Mutating a helical minibinder against a Negativicutes terminase

The starting design is a 71-residue minibinder that lays two helices against a terminase from Negativicutes.

Target sequence: MANELTKEEKAQEVYAKQQEYVETLIADGTLPKIRMITRKQRKALDKANLNYLKLPITDKRNPFAVQEDCYDWILDTVYKEHDFSNLPNNVCLVFARMTFASTYQDELAEKN

Starting binder sequence: DIEEEEEKFMEMLKQLEESFDEMVEEISGSSESPEEIAFLVYYIYESYRPIKKSIERRLEELEEKEKRKKD

Predicted complex (target, then binder):
Amino acid sequence: MANELTKEEKAQEVYAKQQEYVETLIADGTLPKIRMITRKQRKALDKANLNYLKLPITDKRNPFAVQEDCYDWILDTVYKEHDFSNLPNNVCLVFARMTFASTYQDELAEKN
Amino acid sequence: DIEEEEEKFMEMLKQLEESFDEMVEEISGSSESPEEIAFLVYYIYESYRPIKKSIERRLEELEEKEKRKKD
Repeated sequence: MANELTKEEKAQEVYAKQQEYVETLIADGTLPKIRMITRKQRKALDKANLNYLKLPITDKRNPFAVQEDCYDWILDTVYKEHDFSNLPNNVCLVFARMTFASTYQDELAEKN
Repeated sequence: DIEEEEEKFMEMLKQLEESFDEMVEEISGSSESPEEIAFLVYYIYESYRPIKKSIERRLEELEEKEKRKKD
């Protein structure tokens, strides 16, 4: 039961608190409700090669950089009417991830 | 060519591991607060896991396809 064993638990708690905060921002209307990415939007994201989970085997880009571009694309396209420029970066990252997961978690999870 | 594709997926896994290690090192060595560092490290790790799993699944599918050809 060393303190090093709690490092991961503490990092997970920090992340979970940020997600709870994002959920409160959604509930009070500061952020939009989470939207699923439409079929048309998925095709556009694939055509732009921004689905960081399915990069071609010849792609040499850093997948974490592609993920960042994917999330920016989501904010700009799926929520084009909303201005994220004054929100903290961590809020935007969590919100974009929640949006991506609403559609792509089924492709990665066992629920199908 | 299945063997060539397997080698490319193995290379993708190697590059992913190296990219992940580099990002964690950069974040951990940054001037950000310990709480911000913890958030970012966990965020990157949670990104890393599904990417790795996707590549591993594609590799498993190639290995299963090769097994069927032998049968």

Binder helix 1 covers two hydrophobic target residues: E5, K8, F9 and M12 gather around the target's loop residue I57, while L16, S19, F20 and M23 meet its F64. Helix 2 reaches that same ring through I44, S47 and Y48, and sets F39, Y42 and Y43 against the target helices around Y15.

All structures and binding effects here are computational estimates that only experiments could confirm. Each mutant is made from the running best, initially the starting design, and mutations always refer to the binder.

1. Following S19Y, F20I, E35I and I44V, the complex is predicted to show greatly impaired binding. Binder S19, F20 and I44 originally surround target F64, and E35 lies against target V14. The mutant cannot be placed reliably, so its contacts are unknown. Reshaping several walls of the F64 pocket may spoil its fit. The starting design stays.

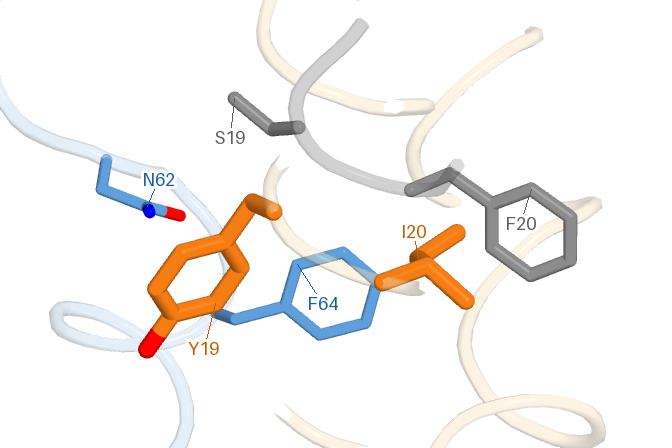
Binder S19Y and F20I near target N62 and F64, with old side chains gray, new ones orange and target residues blue. Dashes in these pictures mark polar contacts in a single prediction; the description keeps to bonds found in a majority of the models.

2. Against the running best, Y42K with R58K is predicted to make a much poorer binder. Binder K42 keeps the tyrosine's contacts with target A11, Q12 and Y15 and adds a hydrogen bond to Q12, but K58 loses arginine's bond to the target's L55 backbone. Binder E5 and Y43 also release target I57 and R97, respectively. These losses may outweigh the new bond, and the pair is dropped.

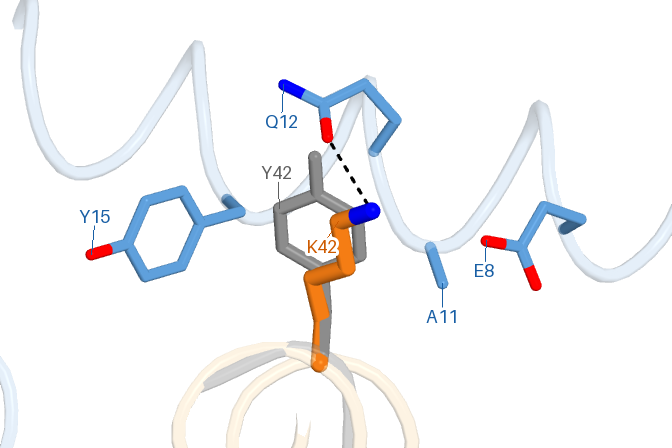
Binder Y42K with target E8, A11, Q12 and Y15.

3. The predicted binding outlook for S19D, M23L, E36N and Y42E is strongly negative. Beforehand, binder S19 and M23 touch target F64, E36 hydrogen-bonds to target N90, and Y42 covers target A11, Q12 and Y15. No dependable pose emerges afterward. A carboxylate beside the hydrophobic F64 could be costly, although its effect is not isolated. None is kept.

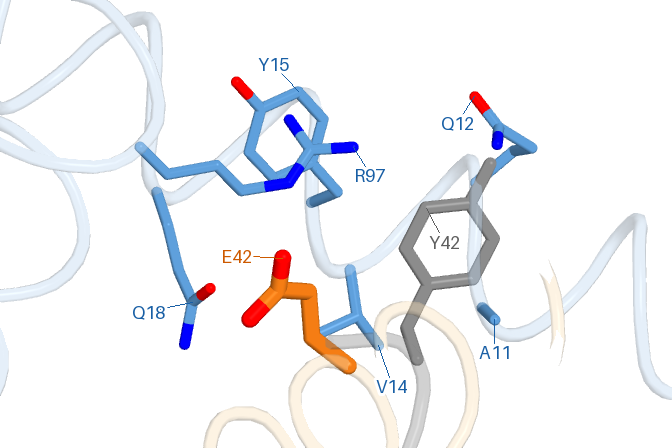
Binder Y42E with target A11, Q12 and Y15.

4. Once F9I, L16I, F39Y and E46P are made, the modelled interaction is severely undermined. Binder F9 and L16 had met target I57 and F64, respectively, while F39 sat among target Y15, Q18, N90 and V94. The new arrangement is uncertain. Binder E46 only grazes target R97, but proline lacks a backbone NH and could distort helix 2. The set is discarded.

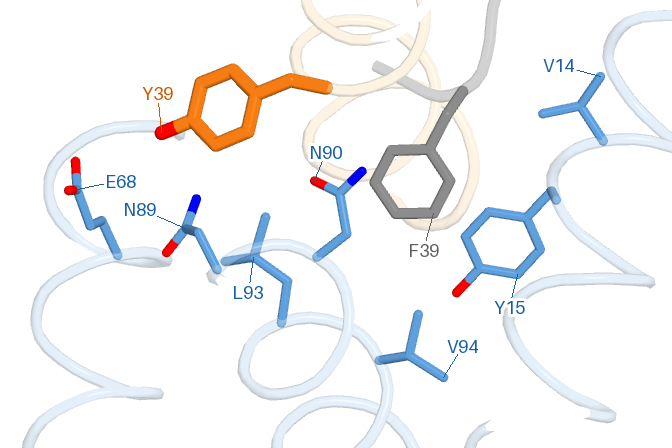
Binder F39Y, laid onto the earlier design's pose, with target Y15, N90, L93 and V94.

5. Following E5Q and E46R, the complex shows essentially unchanged predicted binding. Binder Q5 touches target I57 as glutamate did. R46 now lies against target Y15 and R97, makes a backbone hydrogen bond with R97 and forms a salt bridge to target E110. However, it brings positive charge near R97, which loses its bonds to binder Y43 and S47. Gains and losses plausibly cancel, and the starting design stays.

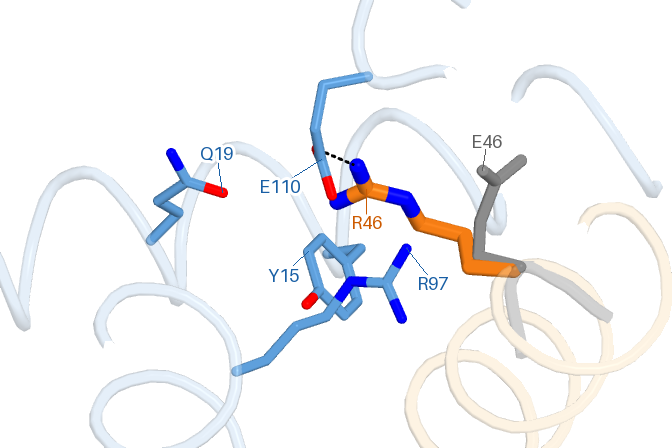
Binder E46R with target Y15, R97 and E110.

6. Against the running best, E5R with L16F is predicted to give a far weaker binder. Binder E5 formerly rested on target I57 and L16 on target F64, but the mutant has no trustworthy placement. The larger ring may crowd F64, though the charge reversal could also contribute. Neither is retained.

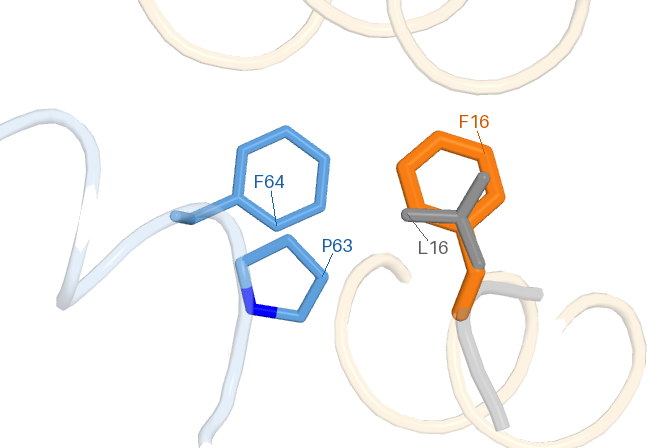
Binder L16F with target P63 and F64.

7. For F20Y with P50D, the computed binding outlook is positive. Binder Y20 keeps an aromatic ring against target F64, whereas D50 gives up most of proline's contact with target L53. Elsewhere, binder E46 gains a salt bridge to target R97. That bridge may help, as may removing a proline from a helix, but neither mutation is tested alone. This mutant becomes the running best.

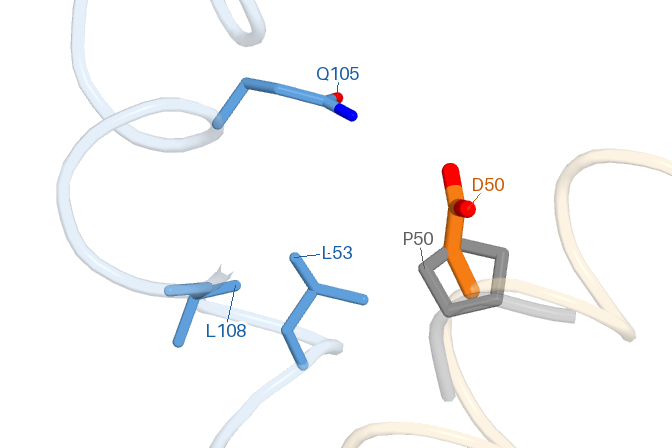
Binder P50D with target L53, Q105 and L108.

8. Once E5Q, A38Q, L40Q and Y43D are made, the interaction is expected to weaken sharply. Binder Y43 had nestled among target Y15, Y71, L93 and R97; D43 offers only a salt bridge to R97. Binder Q38 loses target A11, Q40 gives up marginal contacts, and Q5 still meets target I57. A charge pair seems a poor substitute for the ring's packing. The set is dropped.

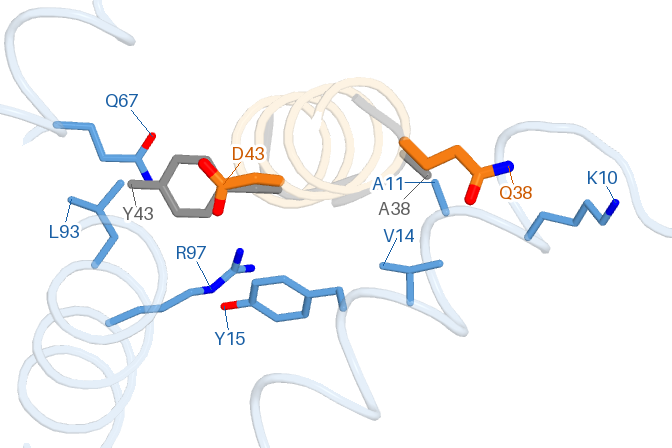
Binder Y43D and A38Q with target A11, V14, Y15, L93 and R97.

9. Following K8L, Q15R, S19L and K69A, the complex shows improved predicted binding. Where binder Q15 had no lasting contact, R15 lies along target K60 and hydrogen-bonds to the backbone of K60 and R61. Binder L19 keeps target F64 and adds N62, L8 stays on target I57, and position 69 remains off the interface. The loop bonds and more hydrophobic covering are both plausible contributors. All four mutations carry forward.

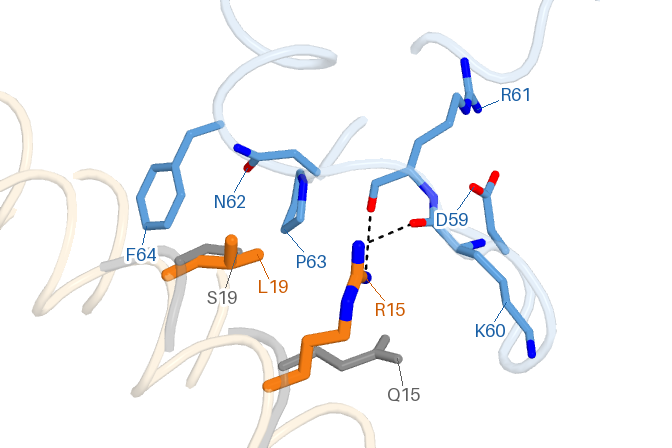
Binder S19L and Q15R with target K60, R61, N62 and F64.

10. Against the running best, Y42E with Y43F is predicted to leave binding about the same. Binder E42 still meets target A11, Q12 and Y15. F43 preserves the tyrosine's contacts, including the backbone hydrogen bond with target R97, and also touches target Q67. This suggests that position 43 can spare its hydroxyl and position 42 need not be aromatic. The running best remains mutant 9.

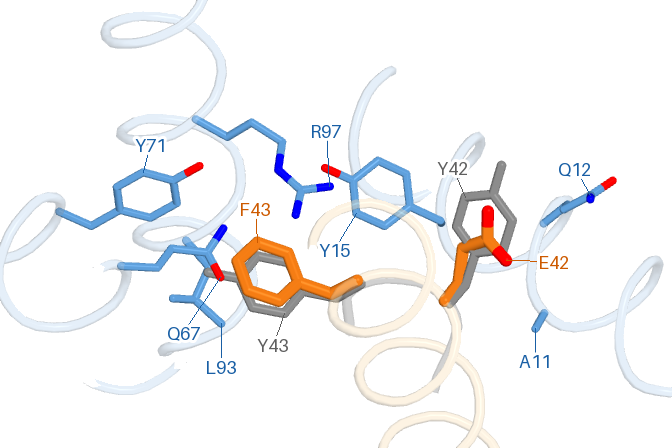
Binder Y43F and Y42E with target Q12, Y15, Q67, Y71, L93 and R97.

11. The predicted binding outlook for Y20F with R57K is neutral. Binder F20 sits against target F64 just as Y20 does. In the running best, binder R57 hydrogen-bonds to the target's L108 backbone and touches its N112; K57 sustains neither contact. Those contacts and the Y20 hydroxyl appear dispensable, unless the mutations offset each other. Neither is adopted.

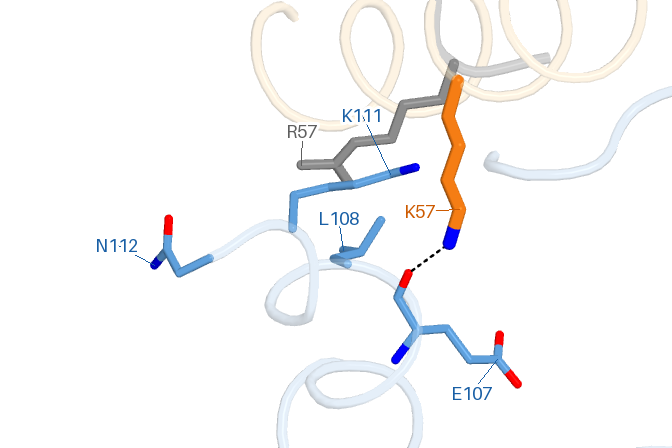
Binder R57K with target L108, K111 and N112.

12. Once M12F, Y43D, Y48F and I51V are made, the computed interaction is badly undermined. Before mutation, binder M12 meets target I57, Y48 meets target F64, and I51 spans target Y52, P63 and F64. The mutant's pose is too uncertain to interpret. Removing the ring at binder position 43 is again a possible cause, among several. The mutations are discarded.

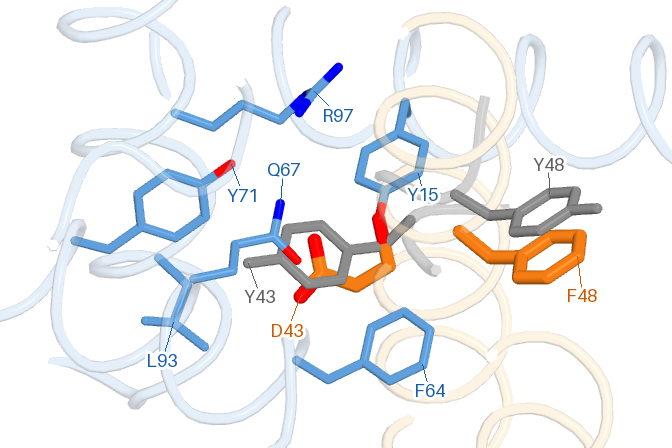
Binder Y43D and Y48F with target Y15, F64, Y71, L93 and R97.

13. Following Y42H, Y43E, S54T and R57V, the complex shows heavily impaired predicted binding. Binder H42 keeps tyrosine's neighbours, but E43 holds only target Y15 and L93, losing Y71 and R97. Binder T54 loses serine's hydrogen bond to the target's L53 backbone, and V57 trades target L108 and N112 for K111. Thinner packing at position 43 and a looser hold on the loop may both matter. Nothing carries forward.

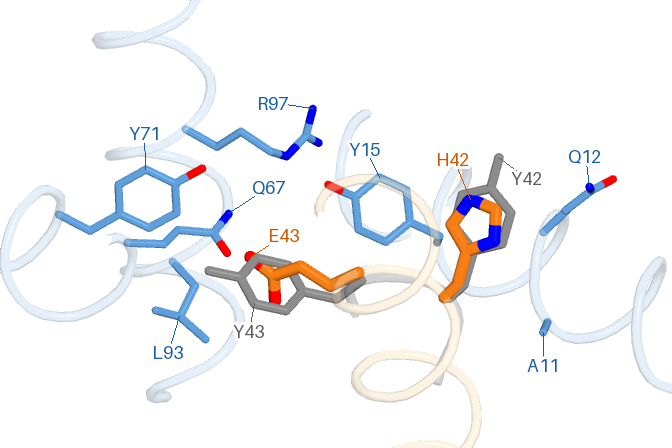
Binder Y43E and Y42H with target Q12, Y15, Y71, L93 and R97.

14. Against the running best, L8V, L19S, F39Y and I51V are predicted to yield a much poorer binder. Side chains shrink where binder L8 covered target I57 and where L19 and I51 flanked target F64. Binder F39, enclosed by target Y15, Q18, N90 and V94, gains a hydroxyl. Lost packing or crowding could be responsible, but there is no reliable pose to tell. The set is dropped.

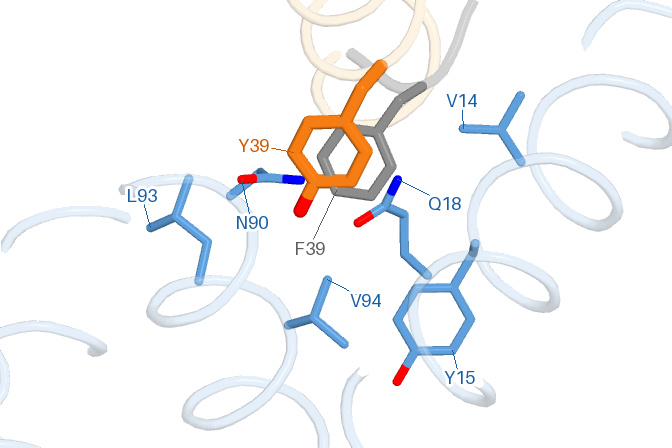
Binder F39Y with target Y15, Q18, N90 and V94.

15. For E36L, Y43E, E46K and Y48L, the modelled binding outlook is strongly negative. Binder E43 hydrogen-bonds to target Y15 and pairs with target R97, but abandons Y71 and L93. Binder K46 replaces a salt bridge to R97 with a nearby like charge. L36 touches target N90 without the former hydrogen bond, and L48 stays on target F64. New polar bonds again seem unable to replace the ring. None is kept.

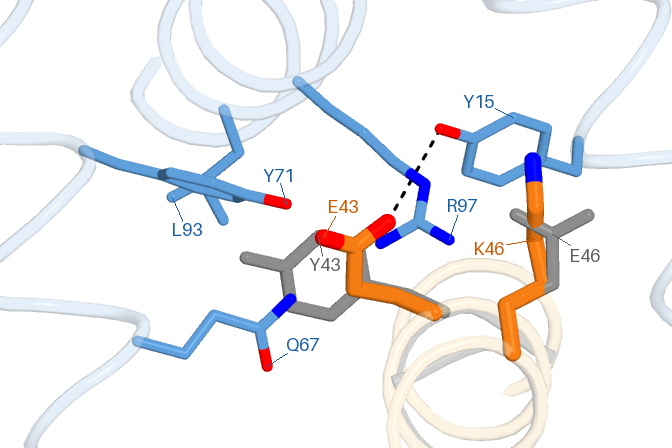
Binder Y43E and E46K with target Y15, Y71, L93 and R97.

16. Once L40N and E46R are made, the predicted interaction is preserved at about the level of the running best. Binder N40 loses a glancing contact with target N90, and E36 loses its hydrogen bond there. R46 exchanges the salt bridge to target R97 for a like-charge approach, but hydrogen-bonds to target Y15, while binder R49 pairs with target E110. The new bonds may compensate. Mutant 9 stays.

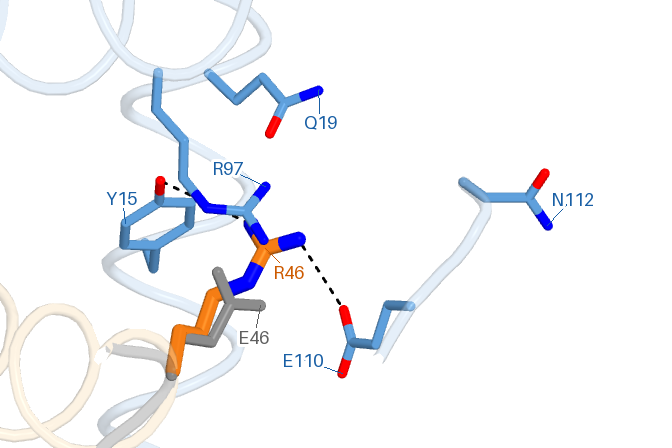
Binder E46R with target Y15, R97 and E110.

17. Following F9G, A38H, Y43E and I44V, the complex is expected to bind far more weakly. Binder G9, H38 and V44 only brush target I57, V14 and F64, respectively, where their predecessors sat closely, and E43 makes no lasting contact. Binder F39 shifts from target Y15 to V14, and E5 leaves target I57. Packing appears to loosen along both helices, and the set is discarded.

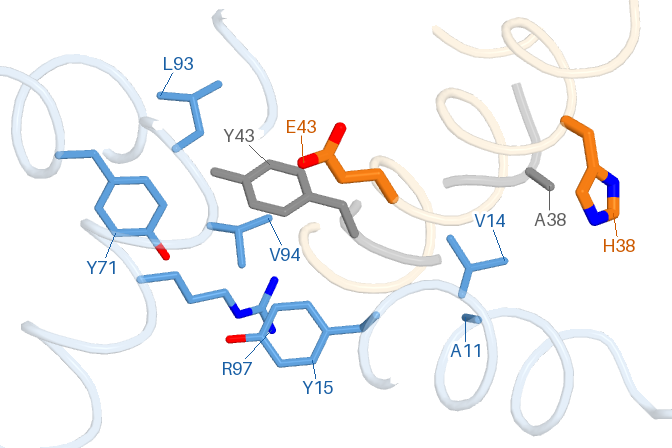
Binder Y43E and A38H with target A11, V14, Y15, Y71, L93 and R97.

18. Against the running best, E46D with R57Y is predicted to give a comparable binder. The shorter binder D46 maintains the salt bridge to target R97. Y57 loses arginine's contacts with target L108 and N112 and merely skims K111, again suggesting that binder position 57 contributes little. Neither mutation is adopted.

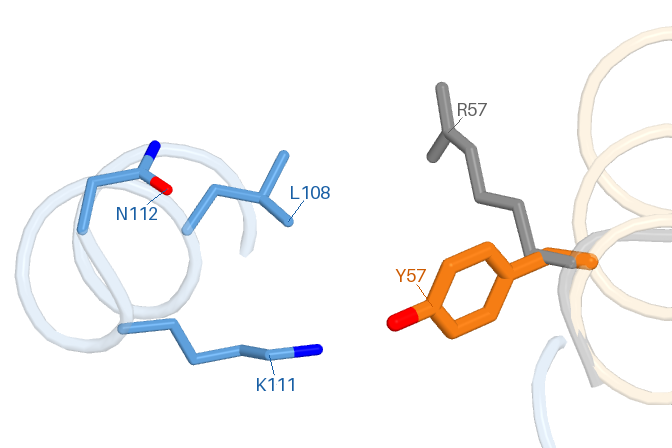
Binder R57Y with target L108, K111 and N112.

The best design overall is mutant 9, which carries F20Y and P50D together with K8L, Q15R, S19L and K69A. It is predicted to bind far better than the starting design, and its interface is modelled with confidence.

Final binder sequence: DIEEEEELFMEMLKRLEELYDEMVEEISGSSESPEEIAFLVYYIYESYRDIKKSIERRLEELEEKEKRAKD

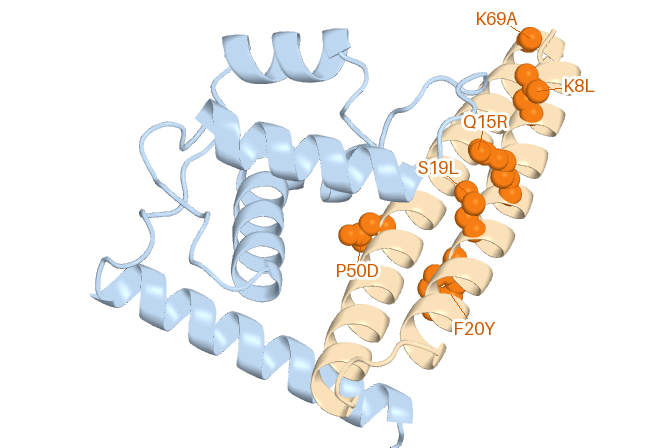
The whole final complex, with the target pale blue, the binder pale orange and side chains that differ from the start as orange spheres.

The predictions favor a binder that covers target I57 and F64 with mostly hydrophobic side chains. Binder L8, F9 and M12 serve I57, while L16, L19, M23, I44, Y48, I51 and a tyrosine or phenylalanine at position 20 enclose F64. Beside target Y15, they favor phenylalanine at binder position 39 and either tyrosine or phenylalanine at 43.

Around this core, the favored design bonds to the target's loop backbone through binder R15, S54 and R58, and to target Q67 and R97 through S47. It has aspartate in place of proline at position 50. Binder positions 46 and 57 are more permissive: 46 accepts glutamate, aspartate or arginine, and 57 accepts arginine, lysine or tyrosine.

The clearest thing to avoid is an acidic residue at binder position 43, since every mutant with one has much poorer predicted binding. F39Y, I44V, I51V, the Y42K and R58K pair, and proline at position 46 also appear only in much poorer mutants. Because these changes all come with others, the individual warnings are inferences. Taken together, the predictions favor keeping the hydrophobic and aromatic packing intact and adding polar bonds at its edges.